# Fitting a minibinder to a Halococcus GerMN domain

The site on this GerMN domain-containing protein from Halococcus poses a problem of mixed chemistry. Its strands and flanking helix present aromatic and aliphatic side chains among serines, threonines and glutamines, with charged residues nearby. A binder must cover the greasy surface while compensating the polar groups it cuts off from water.

Target sequence: MGEGSLDLSDRETYSSDSYPYTIEYPSNWQVDETDPTEVSFTAANMPSSLTVFLREGAPSSVTLDQATEQFLSGYQQSAGENEMTNETLDRREVTLPNDSRATFLDLRLSSAEASMNIRQNAVLTLVGDTLYTAASTIPEMVYSSEVGQQVEDMLLSLTISGGSESTVTV

Starting minibinder, 81 residues: YLDQYKPNFTKKETIERIKKLIKKAESPKWKRKIKEVLKELKESPSESKLVSKRALFTALVLAAADFPYQGIKRFYDEYLN

Predicted starting complex, target first:
Amino acid sequence: MGEGSLDLSDRETYSSDSYPYTIEYPSNWQVDETDPTEVSFTAANMPSSLTVFLREGAPSSVTLDQATEQFLSGYQQSAGENEMTNETLDRREVTLPNDSRATFLDLRLSSAEASMNIRQNAVLTLVGDTLYTAASTIPEMVYSSEVGQQVEDMLLSLTISGGSESTVTV
Amino acid sequence: YLDQYKPNFTKKETIERIKKLIKKAESPKWKRKIKEVLKELKESPSESKLVSKRALFTALVLAAADFPYQGIKRFYDEYLN
């Protein structure tokens, strides 16, 4: 199988009907919104994807950094259980379009047994009691620097209409 | 690019590895997608190395797509238990 490179330059905007977020995705990827807490965008002819996960009910005492540390711990445990190693290539604090603070991650998974690497990028943000995670999964073999920048641009497009309108109401 | 991807597993060994990936998957969406890869491999009459390599490659990437879901789940387990 000799597929060509990924072309992520043509984009559309997904707007959730159930939650107050939008995100850009490649226009030729397939949308699966069957579960509104786990909307995925999947390439038709290669196993690459972008997914928005969210879950309500985060305690008000939890910071974004604490959520990021717990996410990474669980992510690393899942990789190990599947006989993969992981490496954090980059971790940055970023600001999303509605001034939401977020963490950007660049992660590499390695399967020595299969002689392959997988690049995952993620953006995590806490808005109200809801942790949002937008994550991409792309085989490193097709993850050029241009693809990586395009993936980052799409993840950083995550826009959450967050918070109560009544910040001073009693 | 699959030319650089060189597992030397038989079709039977590939099936067993994909079954292990399915067992570990937690998102119903990603688990279902990996099961579809396994079904297509099992139903193929081919013993081609390319068919098995494509299936394992696909299943591994789909399994990795489940890891952020599991990360979120473990975050909530820490703070909601």

All structures and binding changes here are computational predictions, not experimental observations. Each variant carries swaps in the binder and is compared with the parent, the best design up to that point.

## The polar edge and the methionine patch

The first variant changes lysine 24 to aspartate and lysine 29 to arginine, which on this prediction would make binding no different. Arg29 adds salt bridges to target Asp32 and Glu38, while Asp24 largely loses contact with target Asn82. Gain and loss may cancel.

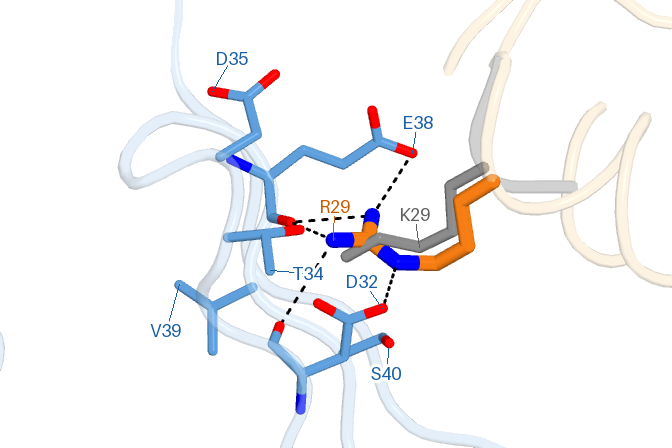
Lysine 29 to arginine near target Asp32, Glu38 and Ser40, with the old side chain gray, the new one orange and target residues blue. Only one of the repeated predictions is pictured each time, with dashes for its possible hydrogen bonds; some don't hold up in repeat predictions, and the text doesn't count them.

Engineered into the parent, leucine 60 to isoleucine and alanine 64 to leucine greatly loosen predicted binding. Ile60 gives up target Met84, while Leu64 reaches Met84 and Leu109 and keeps its backbone hydrogen bond to target Gln120. Leucine may be too bulky where the helix lies close to the target, although neither swap is tested alone.

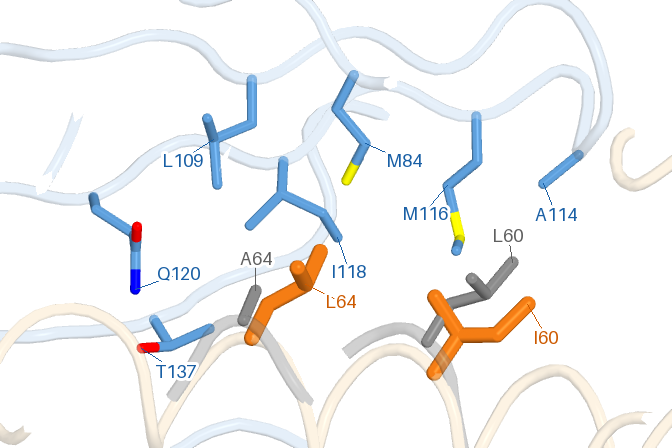
Alanine 64 to leucine and leucine 60 to isoleucine near target Met84, Leu109 and Met116.

Tyrosine 5 to leucine with phenylalanine 57 to tryptophan, versus the parent: the two are predicted to bind about the same. Leu5 loses target Met116. Trp57 meets the same target prolines and methionines as phenylalanine, so the larger ring finds no new partner.

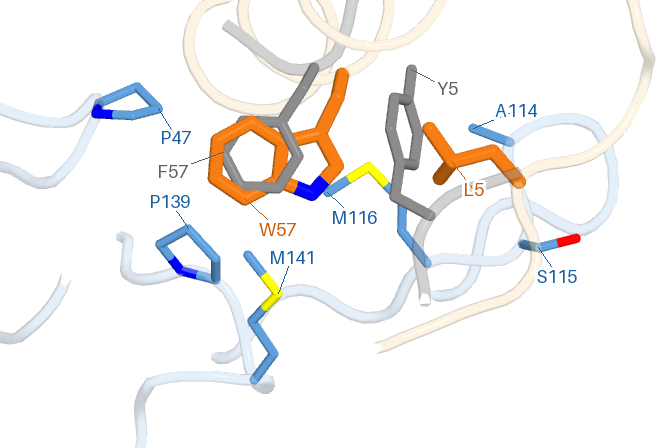
Phenylalanine 57 to tryptophan and tyrosine 5 to leucine near target Pro47, Met116 and Met141.

## The strand face and its borders

As modelled, lysine 29 to leucine and tyrosine 76 to phenylalanine would make binding stronger. Leu29 stays against target Asp32 and Ser40 without lysine's hydrogen bonds. Phe76 loses a bond to the backbone of target Arg55 but still touches Arg55, Ala58 and Leu131. Those bonds may scarcely repay the cost of shedding water. Both swaps carry forward into the new parent.

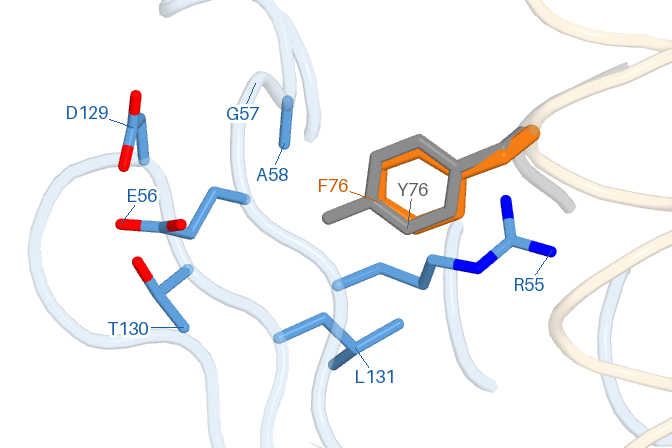
Tyrosine 76 to phenylalanine near target Arg55, Ala58 and Leu131.

Built into this parent, tryptophan 30 to tyrosine and proline 68 to glutamine loosen predicted binding. Tyr30 trades a hydrogen bond to target Glu38 for bonds to Ser49 and Thr51. Gln68 bonds to target Gln120, Thr137 and the Asn121 backbone, but leaves Phe53. Binder Val61 and Ala65 also lose contacts, suggesting a less snugly seated helix.

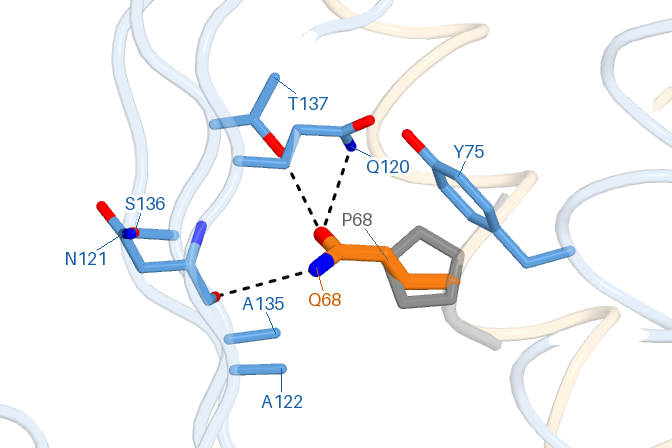
Proline 68 to glutamine near target Gln120, Asn121 and Thr137.

Tryptophan 30 to tyrosine, proline 68 to glutamine and glycine 71 to valine, versus the parent: predicted binding is about equal. Only the valine distinguishes this variant from the previous one, so it accounts for the recovery in this setting. It rests against target Tyr75, which glycine only grazes, and Gln68 now bonds to target Thr137 and the Ser136 backbone. The parent stays.

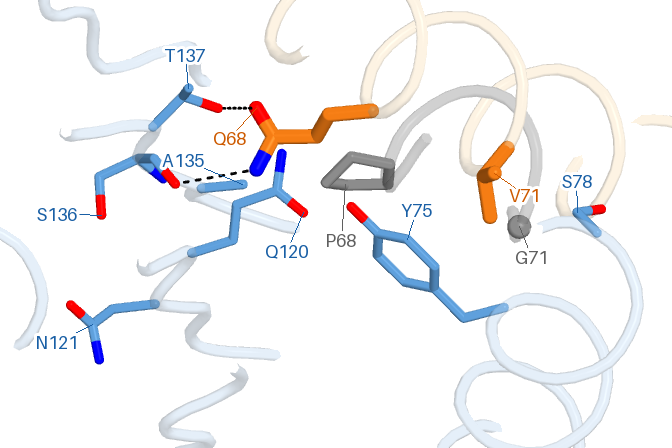
Proline 68 to glutamine and glycine 71 to valine near target Tyr75, Ser136 and Thr137.

On this prediction, alanine 65 to asparagine with glycine 71 to valine would make binding far weaker. The variant cannot be placed reliably on the target, so contacts offer no explanation. Since valine is tolerated in the previous variant, suspicion falls on Asn65, which may not fit where alanine meets target Thr137.

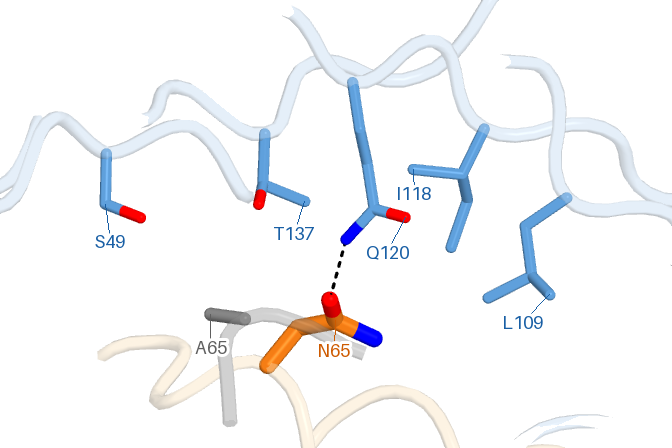
Alanine 65 to asparagine, with target Ser49, Gln120 and Thr137.

Introduced together, leucine 29 to valine and glutamine 70 to asparagine loosen computed binding. Val29 keeps target Glu38 but no longer reaches Asp32 or Ser40. Asn70 still hydrogen-bonds to target Ser78 but loses the packing against it. Both side chains are shorter, and lost reach is a plausible cause.

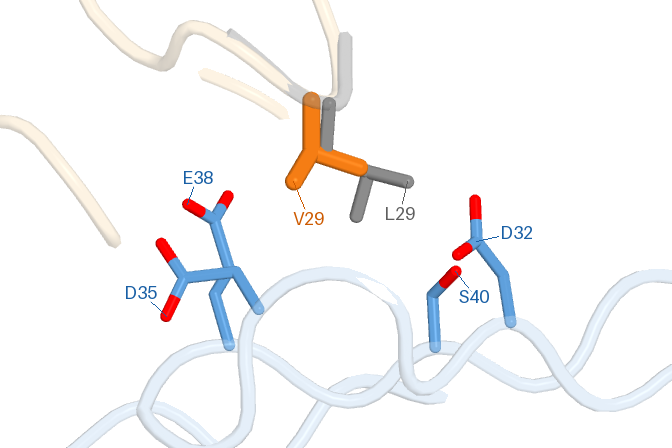
Leucine 29 to valine near target Asp32, Glu38 and Ser40.

## The binder's aromatic contacts

Isoleucine 72 to tryptophan, phenylalanine 75 to tyrosine and tyrosine 79 to asparagine, versus the parent: the variant is predicted to bind far more weakly. Trp72 and Tyr75 retain their positions' old partners, including target Leu131, while Asn79 leaves target Gln66 and bonds to Gln70. Extra bulk and a hydroxyl may suit this hydrophobic patch poorly, but the effects cannot be separated.

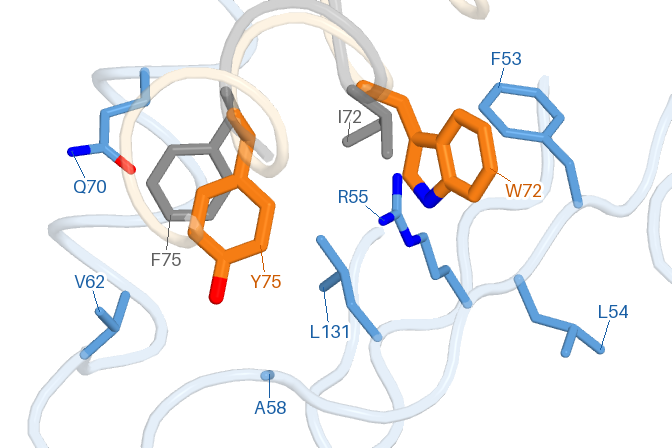
Isoleucine 72 to tryptophan and phenylalanine 75 to tyrosine near target Phe53, Val62 and Leu131.

As computed, serine 27 to threonine and phenylalanine 76 to aspartate would make binding much weaker. Thr27 preserves the hydrogen bond to target Glu38, whereas Asp76 loses target Arg55, Ala58 and Leu131 and finds no lasting replacement. A short, charged side chain beside a greasy surface is the likelier cause.

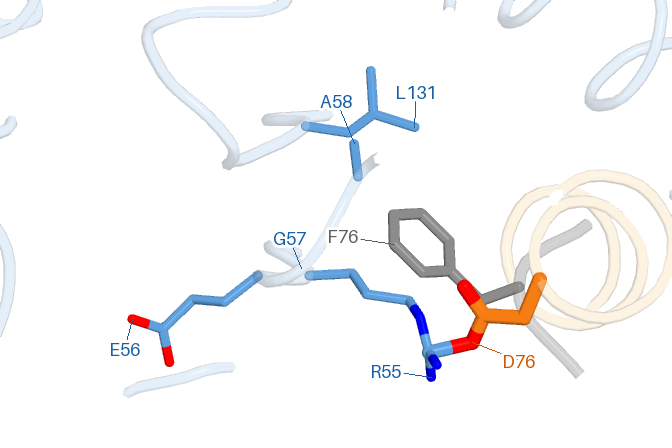
Phenylalanine 76 to aspartate, with target Arg55, Ala58 and Leu131.

Placed in the parent, phenylalanine 57 to aspartate and aspartate 77 to threonine preserve predicted binding. Asp57 keeps only target Met116, and Thr77 gives up a salt bridge to target Arg55. The contacts do not readily explain this tolerance, though binder Leu62 may compensate by taking over target Pro47.

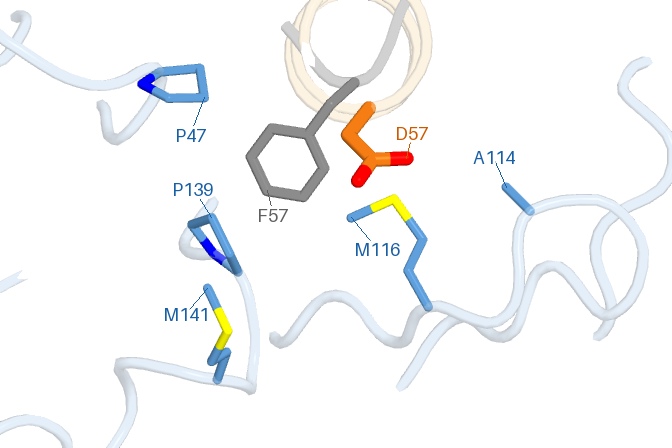
Phenylalanine 57 to aspartate, with target Pro47, Met116 and Pro139.

Lysine 42 to glutamate, leucine 60 to asparagine and phenylalanine 76 to tyrosine, versus the parent: modelled binding is about the same. Position 42 has no stable partner either way, and Asn60 touches target Met116 as leucine does. Tyr76 restores the bond to the backbone of target Arg55, with no evident benefit.

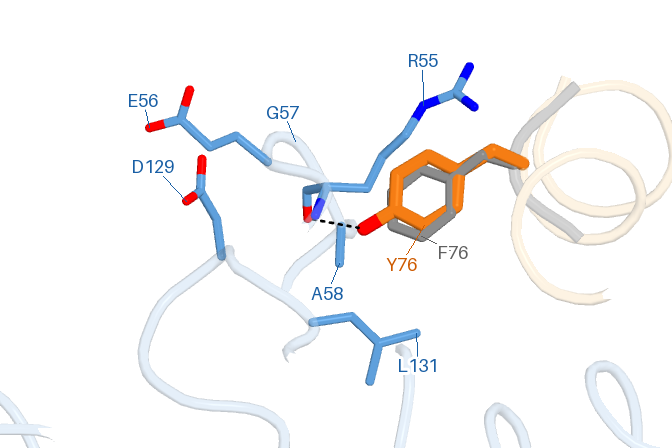
Phenylalanine 76 to tyrosine near target Arg55, Glu56 and Leu131.

On this prediction, proline 7 to phenylalanine and phenylalanine 67 to tyrosine would leave binding essentially unchanged. Phe7 adds contact with target Glu113. Tyr67 loses target Met84 but stays against Tyr75, Ser78 and Ala79, so this partly polar surface seems to accept a hydroxyl.

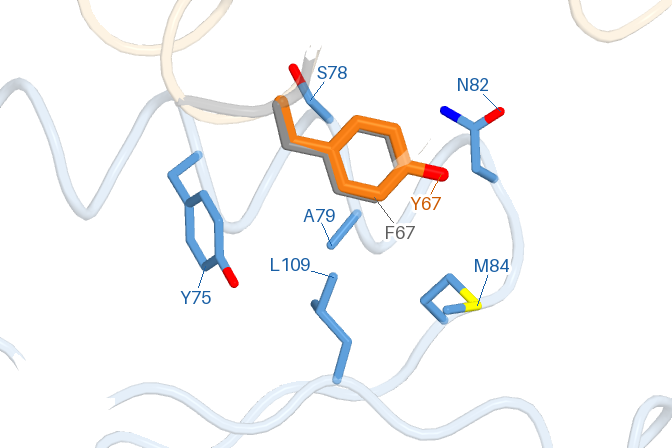
Phenylalanine 67 to tyrosine near target Tyr75, Asn82 and Met84.

## The third helix along the target's strands

Engineered into the parent, leucine 29 to valine, lysine 33 to arginine and proline 68 to methionine loosen predicted binding. Arg33 gains a salt bridge to target Asp32, and Met68 keeps proline's partners. However, Val29 again loses target Asp32 and Ser40, and binder Ala65 loses target Thr137. Both variants with Val29 fare worse, which implicates it without isolating it.

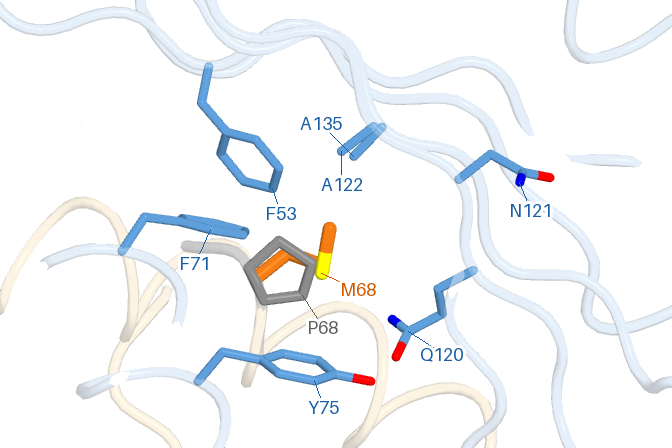
Proline 68 to methionine near target Phe53, Phe71 and Tyr75.

Lysine 24 to serine, tyrosine 69 to leucine and isoleucine 72 to leucine, versus the parent: the variant is expected to bind more weakly. Ser24 bonds to target Asn82 instead of the Glu81 backbone, and Leu72 trades target Phe71 for Leu54. Binder Leu69, Leu29 and Trp30 all lose interactions with target Glu38, so the damage may be spread out.

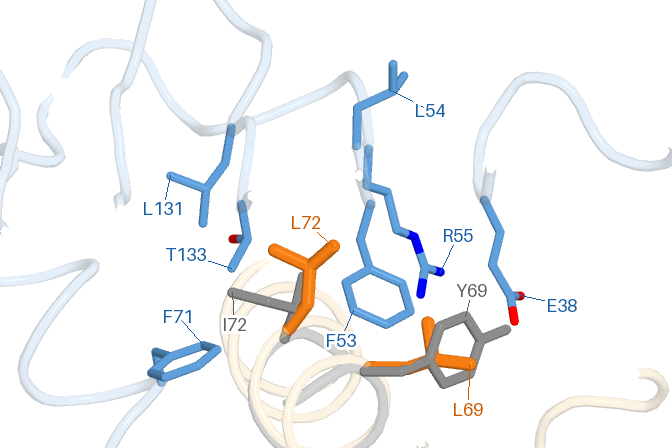
Isoleucine 72 to leucine and tyrosine 69 to leucine near target Glu38, Phe53 and Phe71.

As modelled, alanine 65 to threonine and lysine 73 to glutamate would make binding far weaker. Thr65 only brushes target Thr137, where alanine sits closely. Glu73 forms a salt bridge to target Arg55, but binder Asp77 loses its own. Together with the asparagine result, this suggests that position 65 has little room for a larger, polar group.

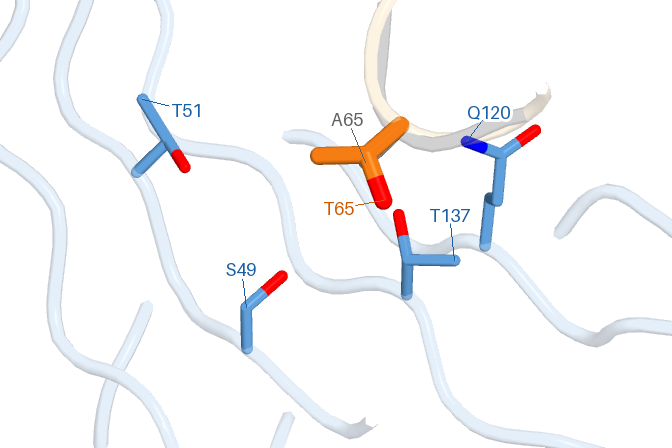
Alanine 65 to threonine near target Ser49, Thr51 and Thr137.

Built into the parent, leucine 60 to asparagine, proline 68 to glutamine and glycine 71 to valine tighten predicted binding. Asn60 adds target Ala114, Gln68 bonds to target Thr137 and the Ser136 backbone, and Val71 covers target Tyr75. Replacing proline and glycine may also steady the helix. The earlier, neutral variant with Gln68 and Val71 has Tyr30 and Leu60, so keeping Trp30, adding Asn60 or both could make the difference. All three swaps carry forward.

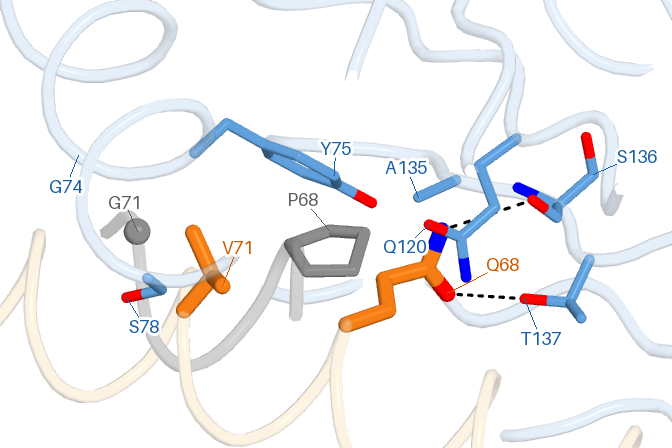
Proline 68 to glutamine and glycine 71 to valine near target Tyr75, Ala135 and Thr137.

Phenylalanine 76 to glutamine and tyrosine 79 to asparagine, versus this new parent: they are predicted to bind about equally. Gln76 stays against target Arg55 and bonds to the Leu54 backbone, while Asn79 bonds to target Gln70. These hydrogen bonds may offset the lost aromatic packing. Neither swap is kept.

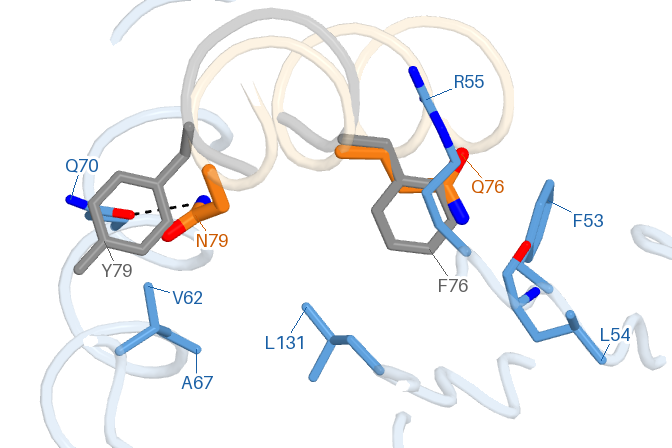
Phenylalanine 76 to glutamine and tyrosine 79 to asparagine near target Leu54, Arg55 and Gln70.

## The interface as a whole

The best design carries Leu29, Asn60, Gln68, Val71 and Phe76. It is predicted to bind far better than the starting design, and its interface is modelled with confidence.

Final sequence: YLDQYKPNFTKKETIERIKKLIKKAESPLWKRKIKEVLKELKESPSESKLVSKRALFTANVLAAADFQYQVIKRFFDEYLN

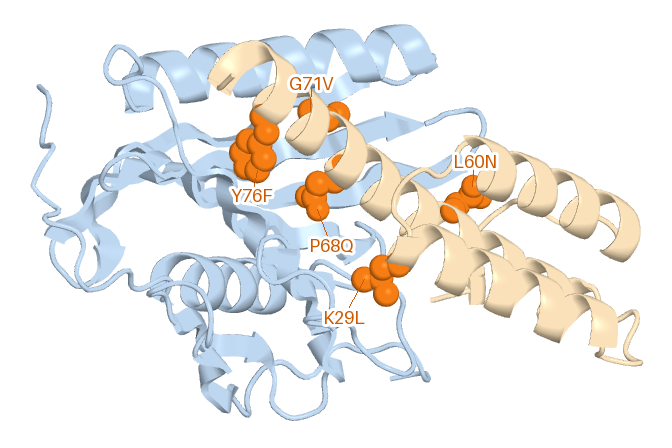
The final complex, with the target pale blue, the binder pale orange and side chains that differ from the start as orange spheres.

The predictions favor an interface carried by the binder's third helix. Small side chains at 64 and 65 lie against target Ile118 and Thr137. Glutamine at 68 supplies hydrogen bonds to a target strand, and is favored in the company of Val71 and Asn60. An aromatic ring at 67, along with Tyr69, Ile72 and Phe75, covers the hydrophobic surface. On the binder's second helix, Leu29 and Trp30 are worth keeping.

Binder positions 57 and 79 appear more permissive, and 76 accepts a ring or, alongside Asn79, a glutamine. The predictions disfavor variants with larger residues at 64 or 65, valine at 29, aspartate at 76, or tryptophan at 72 combined with tyrosine at 75, although each comes with other swaps. Added salt bridges at the edge bring no predicted gain in these variants, so close fit along the third helix looks like the better priority.